Nanobody variants against a Cyanovirin-N domain-containing protein

The target is a Cyanovirin-N domain-containing protein: MKTSFIALAMASVSFAAITPDMHQAGLARAPTGKGNVYWHTCGNCKCNASGSREGFTGDSGCMQIDGNIRALGLTRTGSKQTTCSVFTSNNCSGGVAQSVGVGSGTYACTALNQNSGSIRCYYNA

The starting nanobody, numbered sequentially rather than by an antibody scheme: QLQLVESGGGLVQAGGSMRLSCAASRNITDYWVGWHRQAPGKQRELVAKIFYEISIQADSVKGRFTISRDNTKNTVYLQMNSLKVEDTAVYYCAAGRGDSDWDYWGQGTQVTVSS

Predicted structure:
Amino acid sequence: MKTSFIALAMASVSFAAITPDMHQAGLARAPTGKGNVYWHTCGNCKCNASGSREGFTGDSGCMQIDGNIRALGLTRTGSKQTTCSVFTSNNCSGGVAQSVGVGSGTYACTALNQNSGSIRCYYNA
Amino acid sequence: QLQLVESGGGLVQAGGSMRLSCAASRNITDYWVGWHRQAPGKQRELVAKIFYEISIQADSVKGRFTISRDNTKNTVYLQMNSLKVEDTAVYYCAAGRGDSDWDYWGQGTQVTVSS
């Protein structure tokens, strides 16, 4: 066991082979793990975001949004689950009206299914 | 290596318009791409960034500048309208896998706005 993981010098295989030239840089450097959320007055994310919260590494806390928001854009830079709970109240109280999240990629745009007053997002929840 | 080449800069009168292009040497669909600028004696600042459909502009250019992309051409654009003398700067295209981790940079294109 011990020697096999030392011989797992696969770390050594990942050694020089992941030089920037071979791996298109960026892939060799672990990105800062964080989530970002953007809210949009259109029913897709193709209009400019009317507001945002970038860089949450855990619980974003409650964020008030205007009742005219029709879509959320979610992005992440690491691999942890990134989600937002959407509320009809303006203070994240009451039941969660909608949950949105990034699926297997790094980006999702989700239309909101009803008027919403607040959101609370999580990276690593 | 991802290479970025800016074009479209030059001299323009205040109030005028100009469009900058950033051509990438390969697919940039999964990259954040941003336009930055540096005026003489000032720190470089983000002007606008885009990821998929999400675009963000700095407050100083909101309503005047629009960032867009054409993934079939691996190209990102900065449309600059209502230009002001204070927009005079070298404009740089940058790309990265994080929303603020700019790993790749172009060499810049000069924009000069004359009054």

None of these binders has been made or assayed, and all structures and outcomes are predictions.

Trial 1 changes Q to M at position 57, in the binder's CDR2. The calculation rates it about level with the start, which remains the reference, the best design so far. Neither version has a reliable placement on the target, so contacts cannot explain the tie.

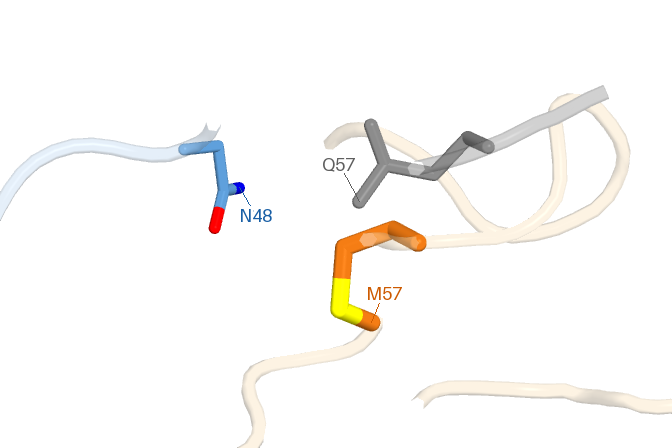
Q to M at position 57 near target N48, with the old side chain gray, the new one orange and target residues blue. Each close-up shows one of several predicted models, with close polar atoms joined by dashes; the text goes by what most predictions agree on, which may be fewer bonds.

Trial 2, E to W at position 53 in CDR2, is disfavored. A large aromatic ring replaces an acid, but the model settles on no binding mode that would show why this hurts.

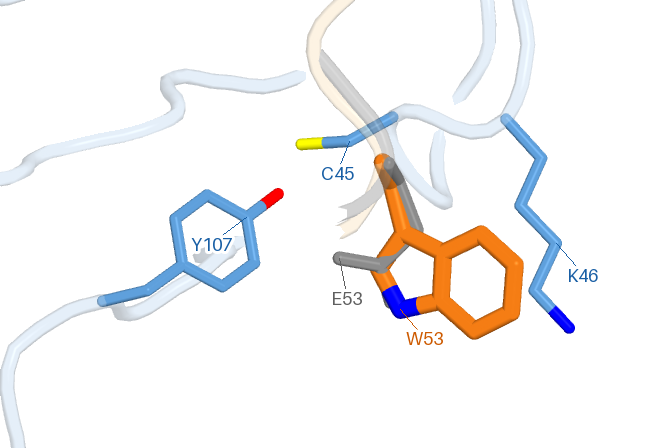
E to W at position 53 with target C45, K46 and Y107, the old binder overlaid on the new pose.

Trial 3 combines E to H at position 53 with I to P at position 54. By the model, the variant is less likely to bind. Proline could constrain CDR2, though the docking is uncertain and either mutation may be responsible.

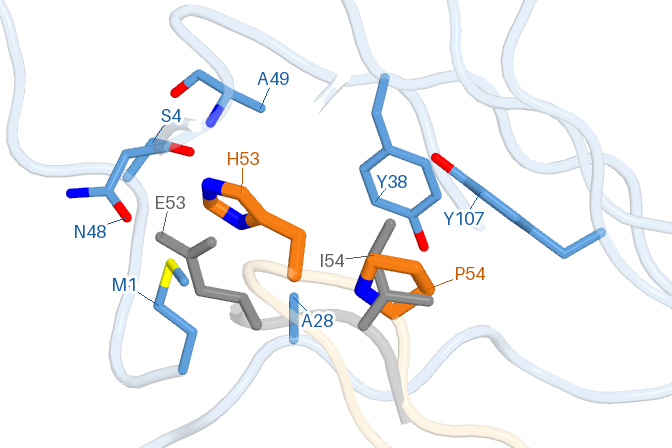
E to H at position 53 and I to P at position 54, binders overlaid, with target residues including Y38, N48 and Y107.

Trial 4 makes R to Q at position 26 in CDR1 and S to T at position 55 in CDR2, and the calculation disfavors the pair. One removes a positive charge and the other adds a methyl group, with no dependable contacts to interpret.

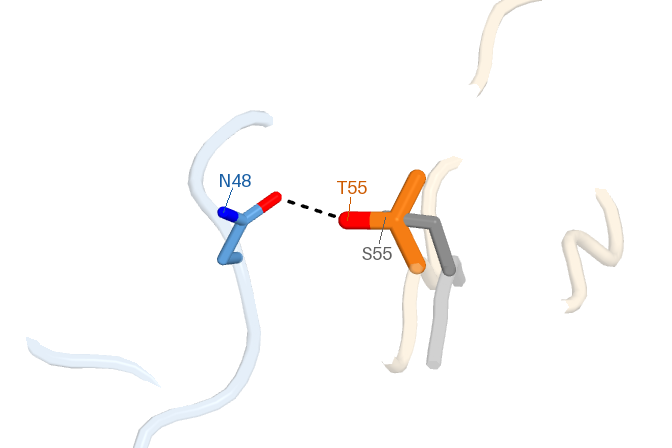
S to T at position 55 near target N48.

Trial 5 pairs E to D at position 53 with D to T at position 103, in CDR3. Predicted binding becomes less likely. One acid is shortened and another removed, but the complex is too uncertain to say which matters.

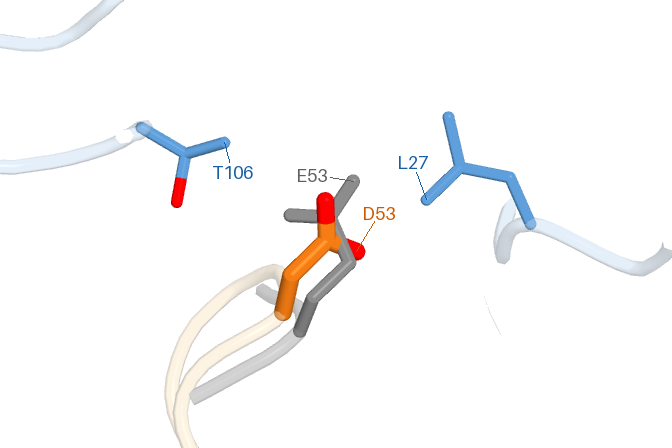
E to D at position 53, binders overlaid, with target L27 and T106.

Trial 6, F to G at position 51 with Y to F at position 52, is disfavored. CDR2 gives up an aromatic ring and a hydroxyl, although the model offers no trustworthy picture of what they touch.

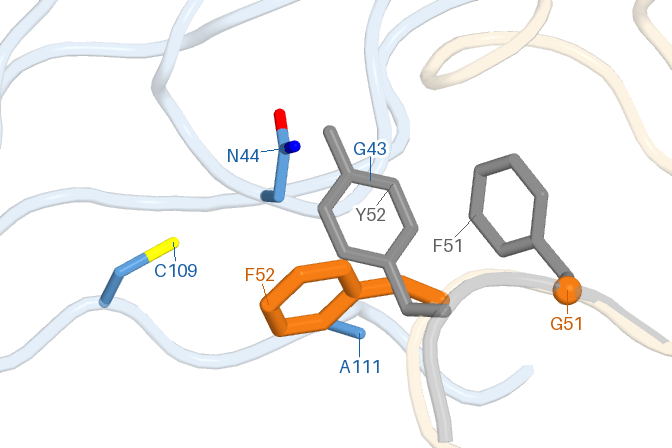
F to G at position 51 and Y to F at position 52, binders overlaid, with target G43, N44, C109 and A111.

Trial 7 changes W to V at position 32 in CDR1 and G to S at position 98 in CDR3. The model finds this less likely to bind. Losing tryptophan's broad surface may cost packing, but without a settled placement that is a guess.

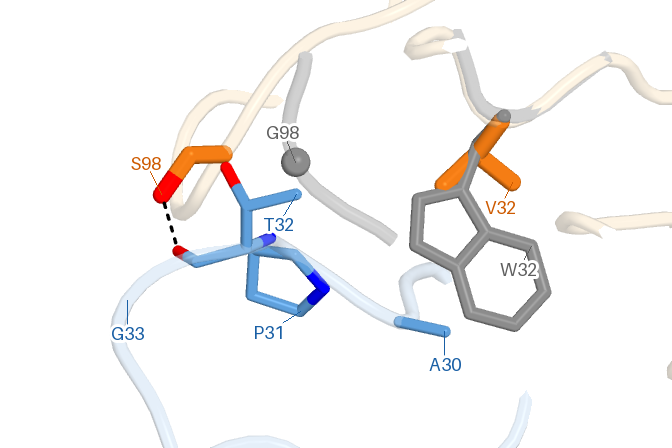
W to V at position 32 and G to S at position 98, binders overlaid, with target A30, P31, T32 and G33.

Trial 8 is I to R at position 54, which the calculation disfavors, leaving the start as the reference. The position may prefer a nonpolar side chain to a long, charged one, though no reliable contacts confirm this.

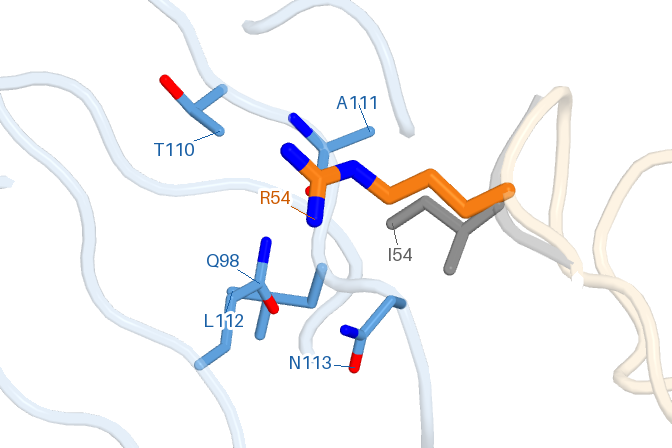
I to R at position 54, binders overlaid, with target Q98 and T110 through N113.

Trial 9 makes I to V at position 56 and G to E at position 98. The pair is favored and becomes the reference. A credible complex now appears, in which binder V56 rests against target Y38, while binder E98 packs against and hydrogen-bonds to target T32 and forms a salt bridge with target K34. That charge pairing, impossible for glycine, plausibly helps locate CDR3, but this trial does not separate the mutations.

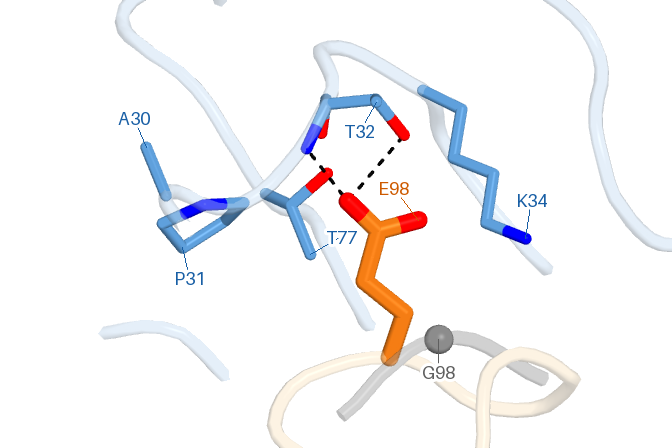
G to E at position 98 with target A30, P31, T32, K34 and T77.

Trial 10 changes D to P at position 99 in CDR3. By the model it is far more likely to bind, and it is carried forward. Binder D99 has a salt bridge to target K34 and a hydrogen bond to target N36, but lies close to the negatively charged target E54. Proline instead packs against N36 and E54, the binder shifts, and its S100 gains a hydrogen bond to E54. Relief of charge repulsion, perhaps with a stiffer loop, seems to outweigh the lost polar contacts.

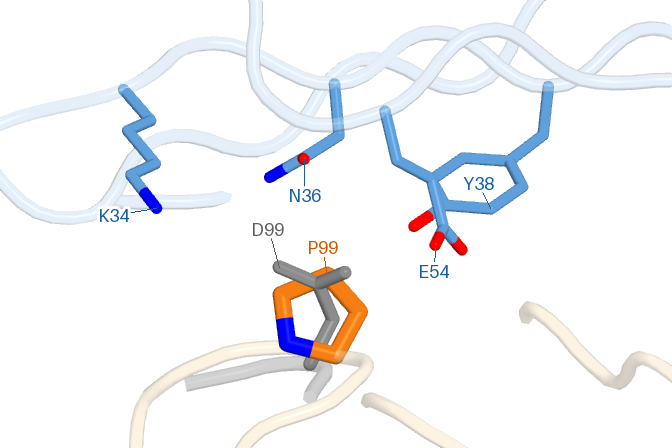
D to P at position 99 with target K34, N36, Y38 and E54.

Trial 11, S to T at position 55, makes little difference to the calculation, so the reference keeps serine. Both residues hydrogen-bond to target N48 and pair backbone to backbone with target A49. Threonine preserves the hydroxyl, and its extra methyl appears to be tolerated.

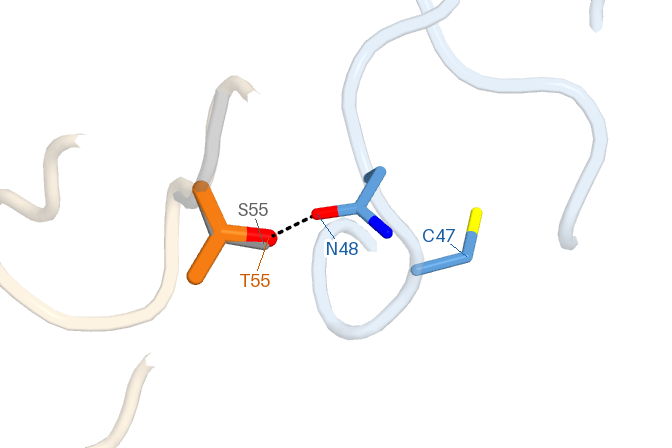
S to T at position 55 with target C47 and N48.

Trial 12 combines Y to H at position 52 with D to E at position 101. The calculation favors the variant, and both mutations enter the reference. In CDR2, H52 lies against target Y107 just as tyrosine does. In CDR3, D101 has no lasting contact, whereas E101 forms a salt bridge with target K34. The longer reach of glutamate is a reasonable explanation, though neither mutation is tested alone.

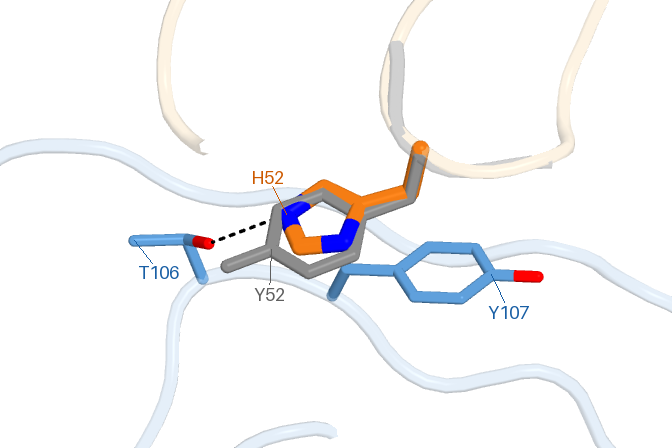
Y to H at position 52 with target T106 and Y107.

Trial 13 changes E to L at position 98 and is strongly disfavored. In the reference, binder E98 packs against target K34 and T77 and hydrogen-bonds to T77. Leucine keeps only the T77 packing. The bond from binder S100 to target E54 and the salt bridge from binder E101 to target K34 also disappear, suggesting that a bulky nonpolar group at this polar patch unsettles neighboring CDR3 residues.

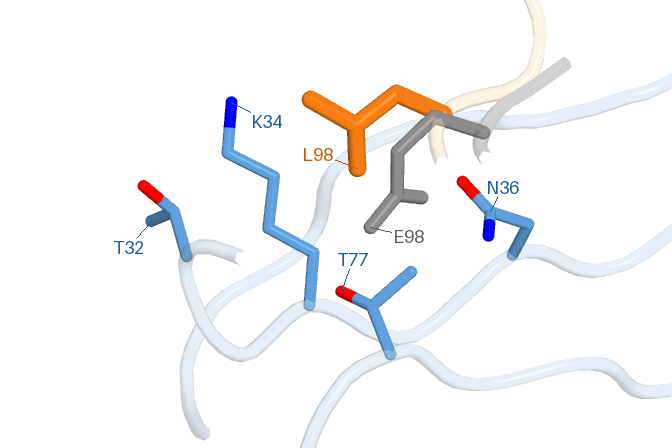
E to L at position 98 with target T32, K34, N36 and T77.

Trial 14 makes S to H at position 55 and E to P at position 101. The model rates the result far less likely to bind. Binder H55 keeps the backbone bond to target A49 and adds contacts with target C45 and K46, but loses the hydrogen bond to N48. Binder P101 gives up the salt bridge with target K34. Elsewhere, binder D30 and F51 lose hold of target T106, and binder E98 loses its bond to target T77. These widespread losses cannot be assigned to one mutation.

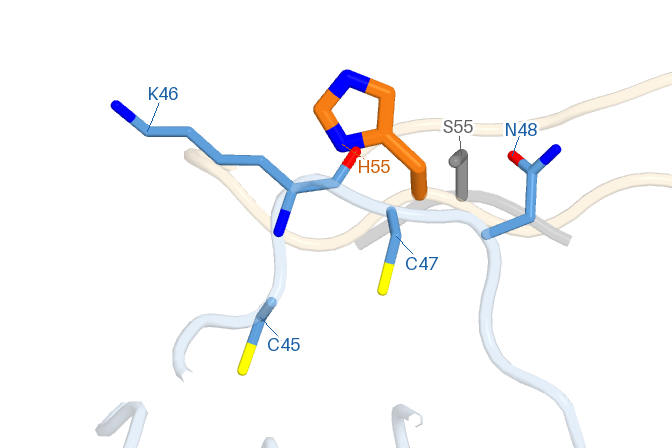
S to H at position 55 with target C45, K46, C47 and N48.

Trial 15, H to Y at position 52 with S to Y at position 55, is disfavored by the calculation. Either ring at 52 sits against target Y107. Binder Y55 keeps the backbone pairing with target A49, packs against target C47 and N48, and bonds to the backbone of N48 in place of serine's bond to that residue. The backbone of binder Q57 also gains a bond to N48. The contacts do not clearly explain the decline, though tyrosine may be too bulky at 55.

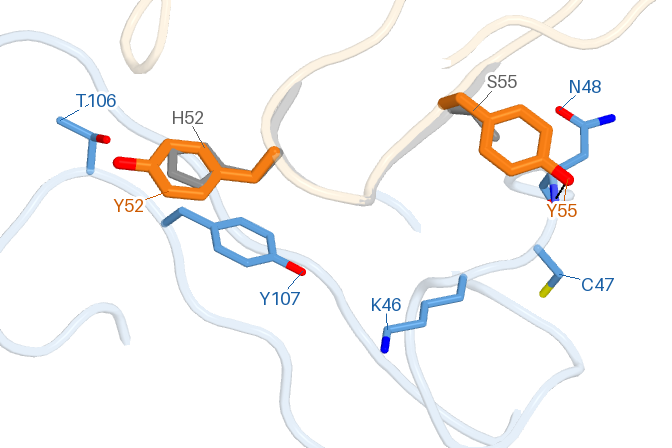
H to Y at position 52 and S to Y at position 55 with target K46, C47, N48, T106 and Y107.

Trial 16 changes E to G at position 98, which makes predicted binding less likely. Glycine only grazes target T77, losing glutamate's hydrogen bond there and its packing against target K34. The binder shifts, its D30 and F51 part from target T106, and its S100 no longer bonds to target E54. This single reversal supports a contribution from E98 itself, probably in holding the binder's orientation.

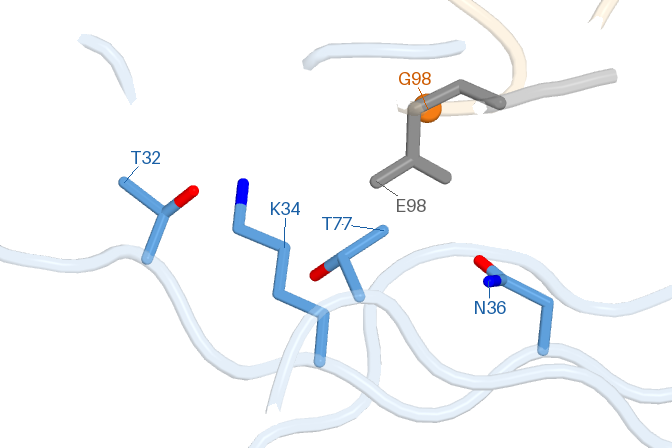
E to G at position 98 with target T32, K34, N36 and T77.

Trial 17 pairs D to N at position 30, in CDR1, with Q to E at position 57. The calculation disfavors it. Binder N30 retains the hydrogen bond to target T106, and binder E57 keeps the packing against target N48 while adding a hydrogen bond. These local contacts do not account for the outcome, and the visible loss lies elsewhere, in the bond from binder S100 to target E54.

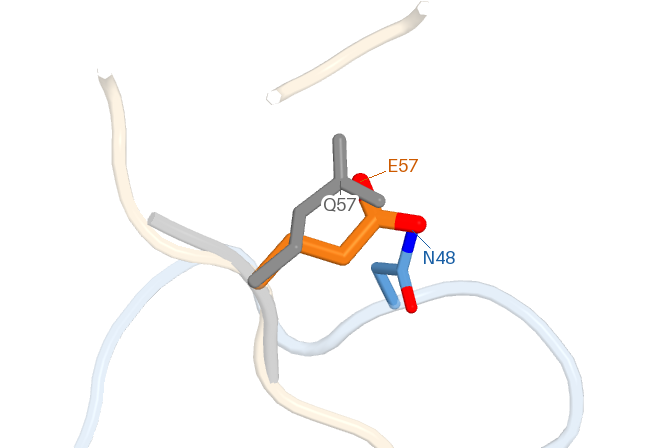
Q to E at position 57 near target N48.

Trial 18 is S to V at position 55, and by the model it is less likely to bind. Valine keeps the backbone bond to target A49, adds one to target C45 and touches target K46, but loses the hydrogen bond to target N48. Binder E53, I54 and Q57 gain contacts with target C109, C45 and N48, respectively. Since the similarly shaped threonine is tolerated in trial 11, the missing hydroxyl is the likely cost.

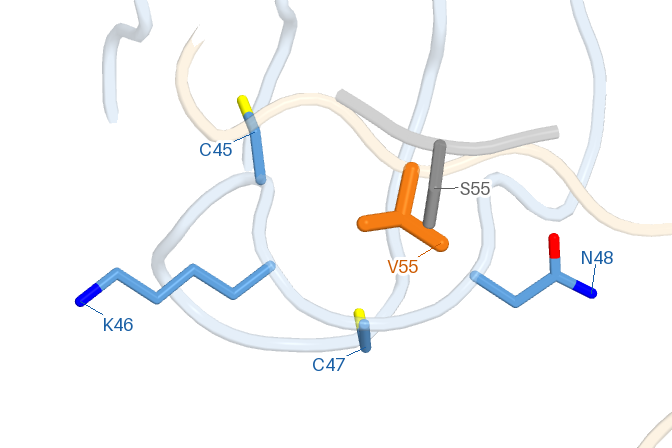
S to V at position 55 with target C45, K46, C47 and N48.

The best design overall is the reference from trial 12: QLQLVESGGGLVQAGGSMRLSCAASRNITDYWVGWHRQAPGKQRELVAKIFHEISVQADSVKGRFTISRDNTKNTVYLQMNSLKVEDTAVYYCAAGREPSEWDYWGQGTQVTVSS

It carries Y to H at position 52, I to V at position 56, G to E at position 98, D to P at position 99 and D to E at position 101. The calculation strongly favors it over the start and places it on the target with confidence.

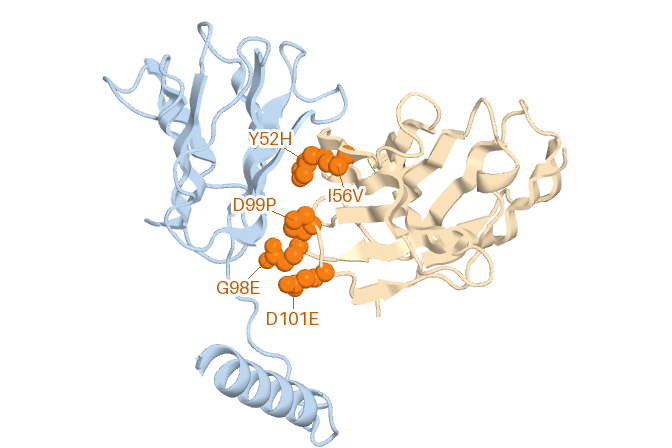
The final complex, with the target pale blue, the binder pale orange and side chains that differ from the start as orange spheres.

The predictions favor a binder whose CDR3 matches the target's charges position by position. That means glutamate at 98 against target K34 and T77, an uncharged proline at 99 beside target N36 and E54, and serine at 100 bonding to E54. Glutamate at 101 reaches target K34, although its benefit is seen only alongside H52.

In CDR2, the favored design lays F51, H52, E53 and I54 against target Y107, while I54, V56 and the CDR1 residue W32 cover target Y38. Position 55 does best with a small hydroxyl side chain, serine or threonine, bonding to target N48 as its backbone pairs with target A49. Binder K49 forms a salt bridge with target E54 and binder D30 bonds to target T106, though neither contribution is isolated.

The calculations argue against aspartate at 99, leucine or glycine at 98, valine at 55, tryptophan at 53 and arginine at 54. Large rings at 55 are also suspect, on the evidence of paired mutations. Extra contacts around target C45 to N48 do not by themselves improve predicted binding, and keeping the existing polar contacts appears to matter more.